Biochemist: The target is a DUF2190 family protein: MPERRITVAKNYVEDGKTIEIVATTSLKSGDLVQVGDMFAVAVTDIAAGSAGTGIAEGVFSIPKLTTEDIAVGKKVYLKDNVVQTDATGSLPYVGVVWAPAANGDETVPVKING

The starting nanobody, numbered sequentially along its chain: QVQLVESGGGLVQVGGSLRLSCVVSGSGDITGIMGWYRQAPGKRREMVADITPDGRTHYAGSVKGRFTISRDNAKKTSYLQMNNVKPEDTGVYYCRLLALGIYWGQGTQVTVSS

Modelled complex:
């Protein structure tokens, strides 16, 4: 067999791109899910009480506070199931804005966990 | 499993009033920004109004002063009171929930006649 080139450390486990999530309420594909101090995006619809796969990296179109203008690179936090830039109240950190969003936009591109 | 059901659409005379309702049902106690959108024939779907869980409202300029959005969090319901309706208000009105993801109703027809 051709010798494999070793490009990873001996304590390597996986690329860290996906994580198991357990739905406490029914989830649709594309829904943002909190996993401890981080977030994932549901790959498929997941019934309440069931486990599924969440994507733990990348840029996703995330629901935002509709009246907010948000510049690229701003940190966003979860409140009332949408993201906003105001972190007041120790809100969960979601990620950084990847492209600007205007007042009236429903979503903003966010690099999750970034 | 999250479902949004609109009601209250129909025929209304110019200058008249109509009240739309939208009930969120299914999966648990999901909450978020509730809104109303409309689509006239040959046009893109446009925002009409939205309201946050704590009652902050935002209106399209074309309906400001004539339409009022409200919500009852206990009933998981939003309302759109349409007053002094105009021919340009004709279209299909969609309820939307913005909460971790985006959920839409099937729409209800509003027709403004002279």
């Amino acid at each position: 067999m051709p010798e494999r080139r070793i490009t990873v450390a001996k304590n390597y486990v996986e690329d860290g791109k996906t994580i198991e999530i357990v739905a406490t309420t029914s989830l649709k594909s594309g829904d943002l899910v909190q996993v401890g101090d981080m977030f994932a995006v549901a790959v498929t619809d997941i019934a309440a009480g069931s486990a599924g796969t969440g994507i733990a990296e990348g840029v996703f179109s995330i629901p935002k506070l509709t009246t907010e203008d948000i510049a690229v690179g701003k940190k966003v936090y979860l409140k009332d199931n949408v993201v906003q830039t105001d972190a007041t109240g120790s809100l969960p950190y979601v990620g950084v804005v990847w492209a600007p969003a205007a007042n009236g936009d429903e979503t903003v591109p966010v690099k999750i966990n970034g | 499993q999250v479902q949004l059901v609109e009601s209250g659409g129909g025929l209304v005379q110019v200058g008249g009033s109509l009240r739309l309702s939208c009930v969120v049902s299914g999966s648990g106690d999901i909450t978020g920004i509730m809104g109303w959108y409309r689509q006239a024939p040959g046009k893109r779907r446009e925002m009409v109004a939205d309201i946050t869980p704590d009652g902050r409202t935002h209106y399209a300029g074309s309906v400001k002063g004539r339409f009022t959005i409200s919500r009852d969090n206990a009933k998981k319901t939003s309302y759109l009171q349409m007053n002094n309706v105009k021919p340009e208000d004709t279209g299909v009105y969609y309820c939307r929930l913005l909460a971790l993801g985006i959920y839409w109703g099937q729409g209800t027809q509003v027709t403004v006649s002279s």

Structural biologist: Every structure and binding outcome here is a computed prediction, with nothing measured in an assay.

Biochemist: Before I order T31G with L100G, do they hurt binding?

Structural biologist: Yes, predicted binding suffers badly. In the starting design, Thr31 in CDR1 makes a backbone hydrogen bond to target Asn81. Leu100 in CDR3 rests against target Leu32, Leu78 and Asn81, pairing backbones with Leu32 and Asn81. The variant has no reliable pose, perhaps because glycines remove packing and loosen both loops.

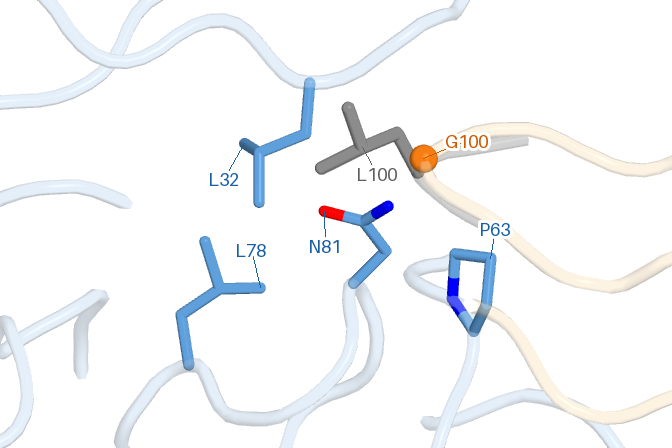
L100G overlaid on the earlier pose near target Leu32, Leu78 and Asn81, with the old side chain gray, the new orange and target residues blue. Each close-up shows one of several predicted models, with close polar atoms joined by dashes; only those that persist from model to model count as bonds in the text.

Biochemist: Give me a call on I30T: keep, cut or indifferent?

Structural biologist: Keep; predicted binding improves, and this becomes the working design. Neither residue at this CDR1 position holds a steady contact, so the effect may be indirect. Binder Asp29 gains a hydrogen bond to target Asn81, while binder Tyr103 loses touch with target Lys28 and Asp31.

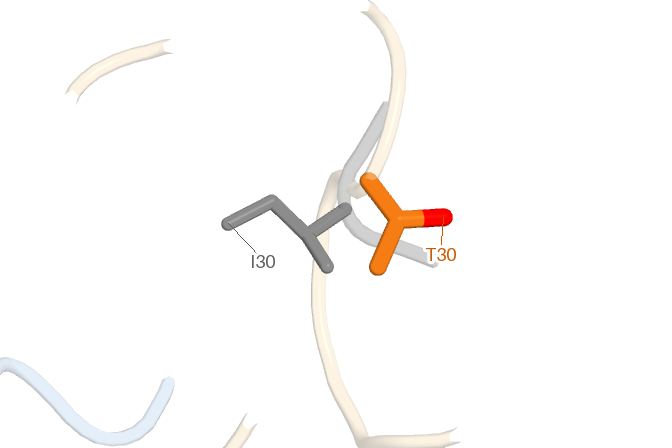
I30T, with no target residue close enough to draw.

Biochemist: Is T31G with I33Q an upgrade?

Structural biologist: No, a large predicted downgrade, with no dependable pose. In the working design, Thr31 touches target Asp80 and Asn81, and Ile33 in CDR1 sits on target Leu65 and Val82. Polar glutamine may suit that greasy patch poorly, though the glycine could also be responsible.

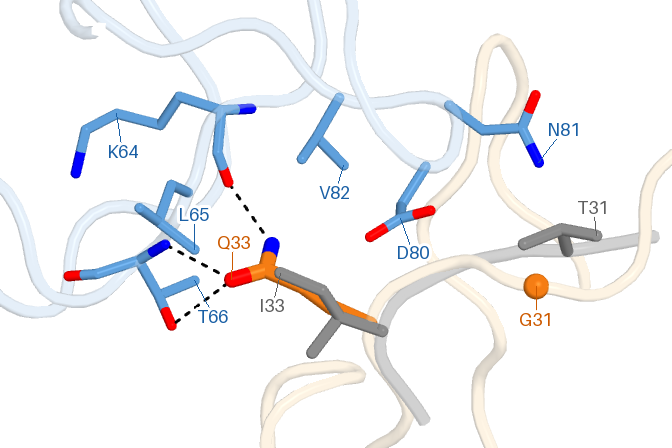
I33Q and T31G near target Leu65, Asp80, Asn81 and Val82.

Biochemist: How do D29R and D50E change affinity?

Structural biologist: Predicted affinity hardly moves, so neither is kept. Arg29 trades aspartate's hydrogen bond to target Asn81 for packing there and a bond to target Leu32's backbone. In CDR2, Glu50 leans on target Thr66 where Asp50 hydrogen-bonds to it. Binder Thr31 also leaves target Asp80. Gains and losses may cancel.

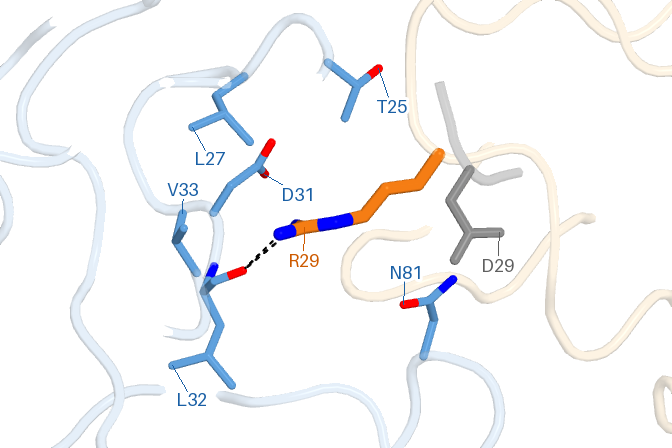
D29R near target Leu32 and Asn81.

Biochemist: Would T52L with L100F hurt binding?

Structural biologist: No, the pair is predicted to help, and both join the working design. Thr52 in CDR2 only grazes target Leu65, whereas leucine packs against it. Phe100 keeps the contacts with target Leu78 and Asn81 and restores the packing and backbone pairing with Leu32, which had lapsed. Binder Tyr103 regains target Lys28 and Asp31, while binder Leu98 leaves target Pro63. Fuller hydrophobic coverage is a plausible reason, but neither edit can claim sole credit.

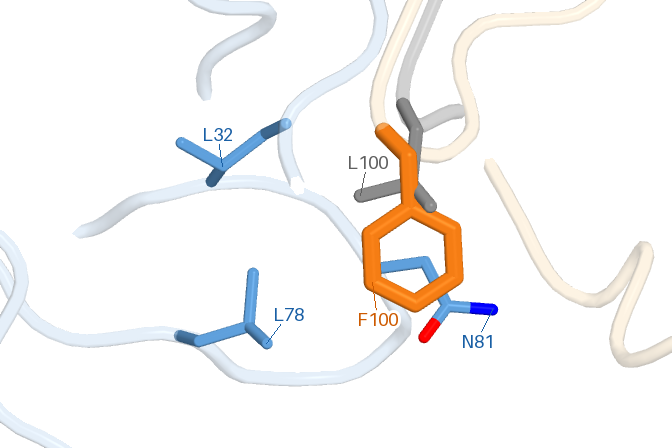
L100F beside target Leu32, Leu78 and Asn81.

Biochemist: Keep or cut T31N with Y103V?

Structural biologist: Cut; predicted binding worsens sharply. Asn31 retains the backbone bond to target Asn81 but loses threonine's packing on Asp80. In CDR3, Tyr103 lies against target Lys28 and hydrogen-bonds to Asp31, while valine, short and without a hydroxyl, makes no lasting contact. Either loss could matter.

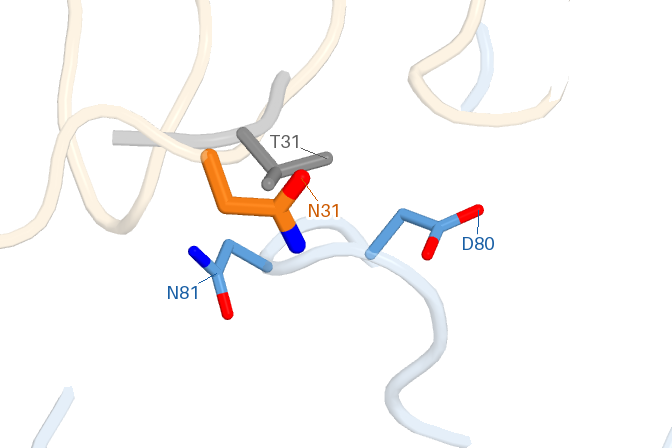
T31N beside target Asp80 and Asn81.

Biochemist: Are F100Q and Y103H an upgrade?

Structural biologist: No, a steep predicted downgrade, without a trustworthy pose. Glutamine puts a polar amide where Phe100 covers the target's leucines, and histidine may not reach target Asp31 as tyrosine does.

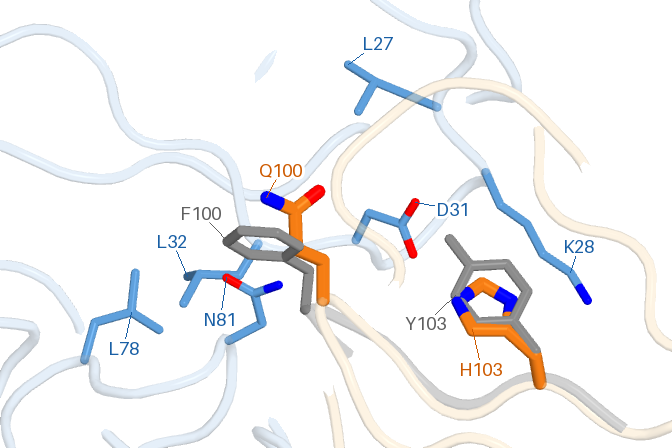
F100Q and Y103H overlaid on the earlier pose near target Lys28, Asp31, Leu32 and Leu78.

Biochemist: What do D50T and F100Y do to affinity?

Structural biologist: They probably lower it greatly; the prediction finds no convincing pose. Threonine may not reproduce Asp50's hydrogen bond to target Thr66, and tyrosine adds a hydroxyl near target Leu32 and Leu78, where it might lack a partner.

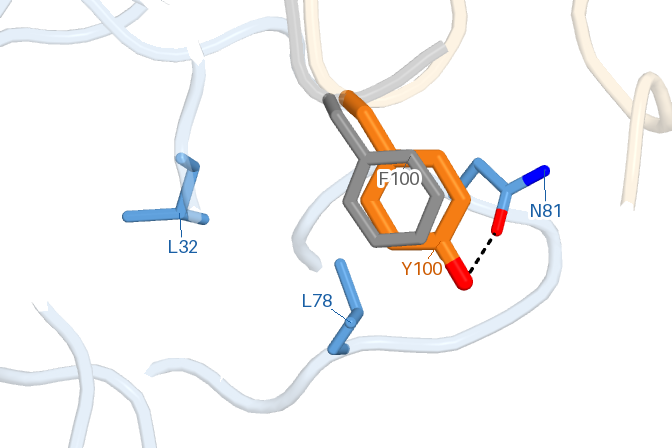
F100Y near target Leu32, Leu78 and Asn81.

Biochemist: Before I order I33F with R96K, does binding suffer?

Structural biologist: Yes, severely in the prediction, and the pose becomes uncertain. Arg96 in CDR3 packs against target Glu106 and forms a salt bridge with it. Lysine keeps the charge but lacks arginine's broad hydrogen-bonding head. Phenylalanine might also crowd Ile33's place on target Leu65 and Val82.

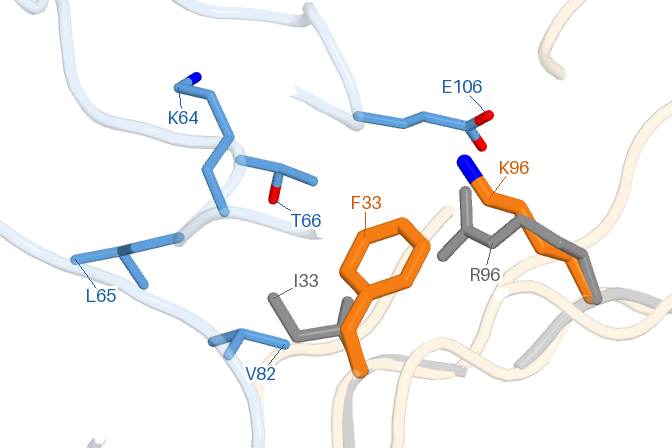
I33F and R96K overlaid on the earlier pose near target Leu65, Val82 and Glu106.

Biochemist: Your call on L98V?

Structural biologist: Cut; predicted binding falls a long way, with no reliable pose. Leu98 in CDR3 rests on target Glu106. Valine is also hydrophobic, but shorter and branched nearer the backbone, so this lone edit suggests that shape matters here.

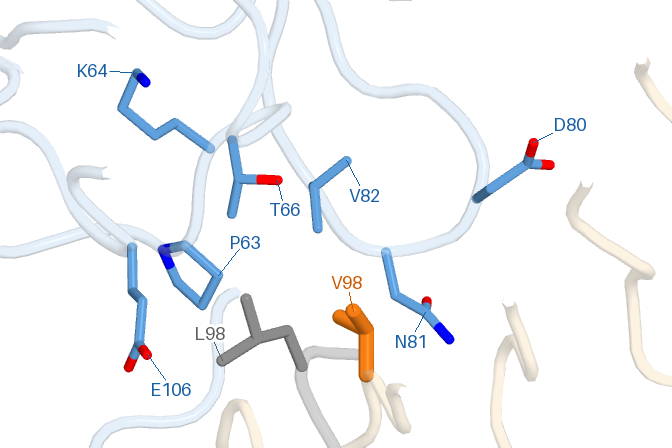
L98V near target Pro63 and Glu106.

Biochemist: Is S27P with D29N an upgrade?

Structural biologist: No, a predicted downgrade. In CDR1, Ser27 only brushes target Thr25 and Ser26, while proline packs on Thr25. Asn29 preserves the backbone and side-chain hydrogen bonds that Asp29 now makes to target Asn81. The contacts don't explain the decline.

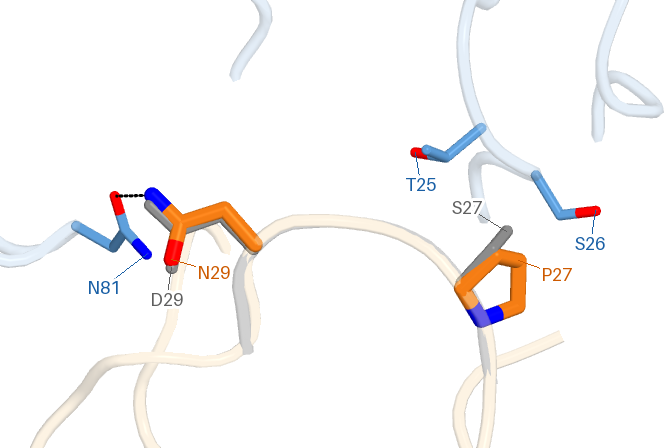
S27P and D29N near target Thr25, Ser26 and Asn81.

Biochemist: How do T31K and L98F affect affinity?

Structural biologist: Predicted affinity drops steeply, and no pose is credible. Long, charged lysine replaces the compact threonine against target Asp80 and Asn81, and a rigid ring replaces leucine against target Glu106. Poor fit at 98 would agree with the valine result, but lysine may contribute.

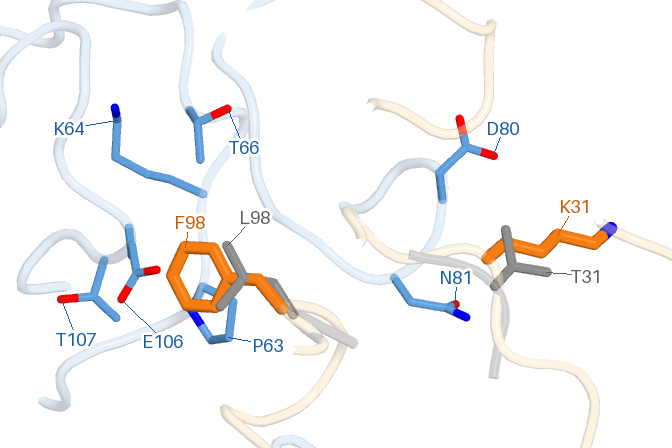
T31K and L98F overlaid on the earlier pose near target Asp80, Asn81 and Glu106.

Biochemist: Does F100Y with I102N hurt binding?

Structural biologist: Yes, predicted binding suffers heavily, with no settled pose. Ile102 in CDR3 packs on target Thr107, a contact polar asparagine may not sustain. Tyr100 again brings a hydroxyl toward the target's leucines, although it never appears without another edit.

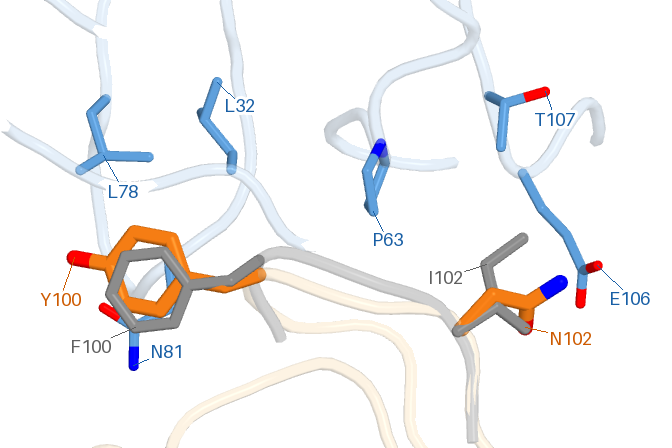
F100Y and I102N overlaid on the earlier pose near target Leu32, Leu78 and Thr107.

Biochemist: Keep, cut or indifferent on D29F?

Structural biologist: Cut; predicted binding is far weaker and the pose unresolved. Phenylalanine cannot replace Asp29's side-chain hydrogen bond to target Asn81. The arginine and asparagine variants both retain a pose, so this position seems to want a polar group more than a particular charge.

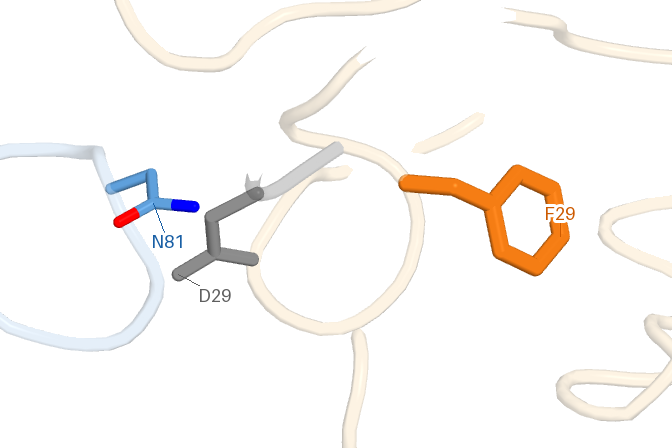
D29F overlaid on the earlier pose beside target Asn81.

Biochemist: Is T30I with G101V an upgrade?

Structural biologist: No, a major predicted downgrade, lacking a dependable pose. Thr30 just skims target Asn81, and restoring isoleucine undoes an earlier gain. Gly101 in CDR3 lies lightly against target Asp31 and Pro63, where valine may crowd the surface or strain the loop.

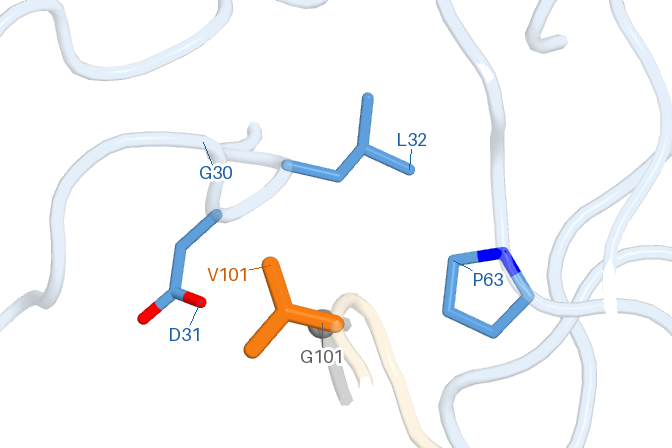
G101V overlaid on the earlier pose near target Asp31, Leu32 and Pro63.

Biochemist: What happens to affinity with S27T and G101F?

Structural biologist: It is predicted to fall sharply, with no firm pose. Threonine is a modest change at a position scarcely touching the target, so I suspect the ring replacing Gly101 beside target Asp31 and Pro63. That remains an inference from paired edits.

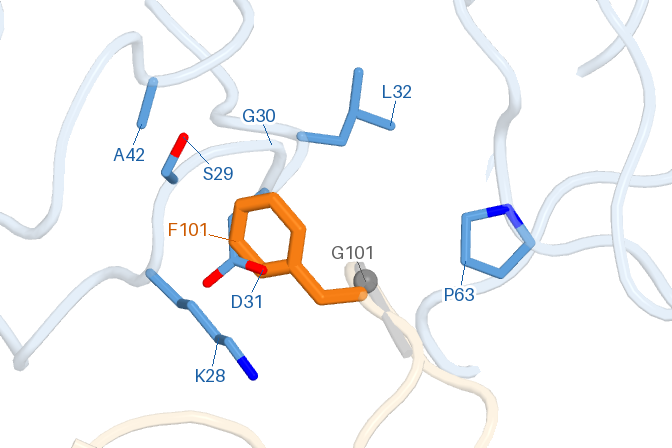
G101F overlaid on the earlier pose near target Asp31, Leu32 and Pro63.

Biochemist: Before I order P53V with A99D, do they hurt binding?

Structural biologist: No, they are predicted to help, and both enter the working design. Val53 in CDR2 packs on target Asp80, as proline does. In CDR3, Ala99 hardly reaches target Asn81, whereas aspartate packs against it and hydrogen-bonds to it. Binder Thr30 gains a bond to Asn81, while Asp29 loses its side-chain bond there and Thr31 lets go of Asp80 and Asn81. Binder Asp50 and Leu98 add packing on target Thr66 and Pro63, respectively. Better polar pairing around Asn81 may explain the gain, though neither edit is isolated.

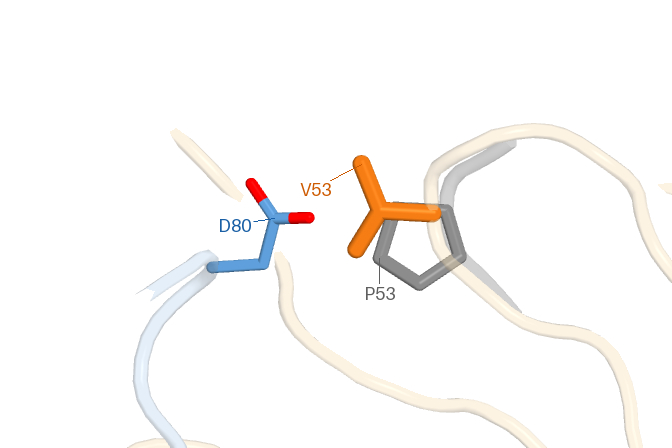
P53V beside target Asp80.

Biochemist: Which design is best overall?

Structural biologist: This last one, carrying I30T, T52L, P53V, A99D and L100F. It has a confident modelled interface and is predicted to bind far better than the start: QVQLVESGGGLVQVGGSLRLSCVVSGSGDTTGIMGWYRQAPGKRREMVADILVDGRTHYAGSVKGRFTISRDNAKKTSYLQMNNVKPEDTGVYYCRLLDFGIYWGQGTQVTVSS

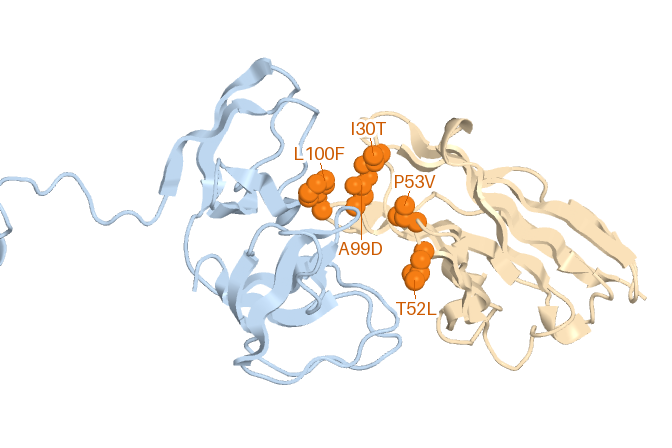
The final complex, with the target pale blue, the binder pale orange and side chains that differ from the start as orange spheres.

Biochemist: What does this target want from a binder?

Structural biologist: The predictions favor hydrophobic cover on its nonpolar patches: binder Phe100 on target Leu32 and Leu78, Ile33 on Leu65 and Val82, and Leu52 on Leu65. Binder Leu98 fits against target Pro63 and Glu106, Ile102 against Thr107, and Val53 against Asp80.

Around those, they favor matched polar partners. Binder Thr30, Asp99 and the backbone of Phe100 bond to target Asn81. Binder Arg96 and framework Tyr37 engage target Glu106, Asp50 bonds to target Thr66, and Tyr103 spans target Lys28 and Asp31.

They argue most directly against valine at binder position 98 and phenylalanine at 29. With less certainty, because the edits come in pairs, they also disfavor glycine or polar groups at 100, bulk at Gly101, and replacing Thr31, Ile33, Arg96, Ile102 or Tyr103.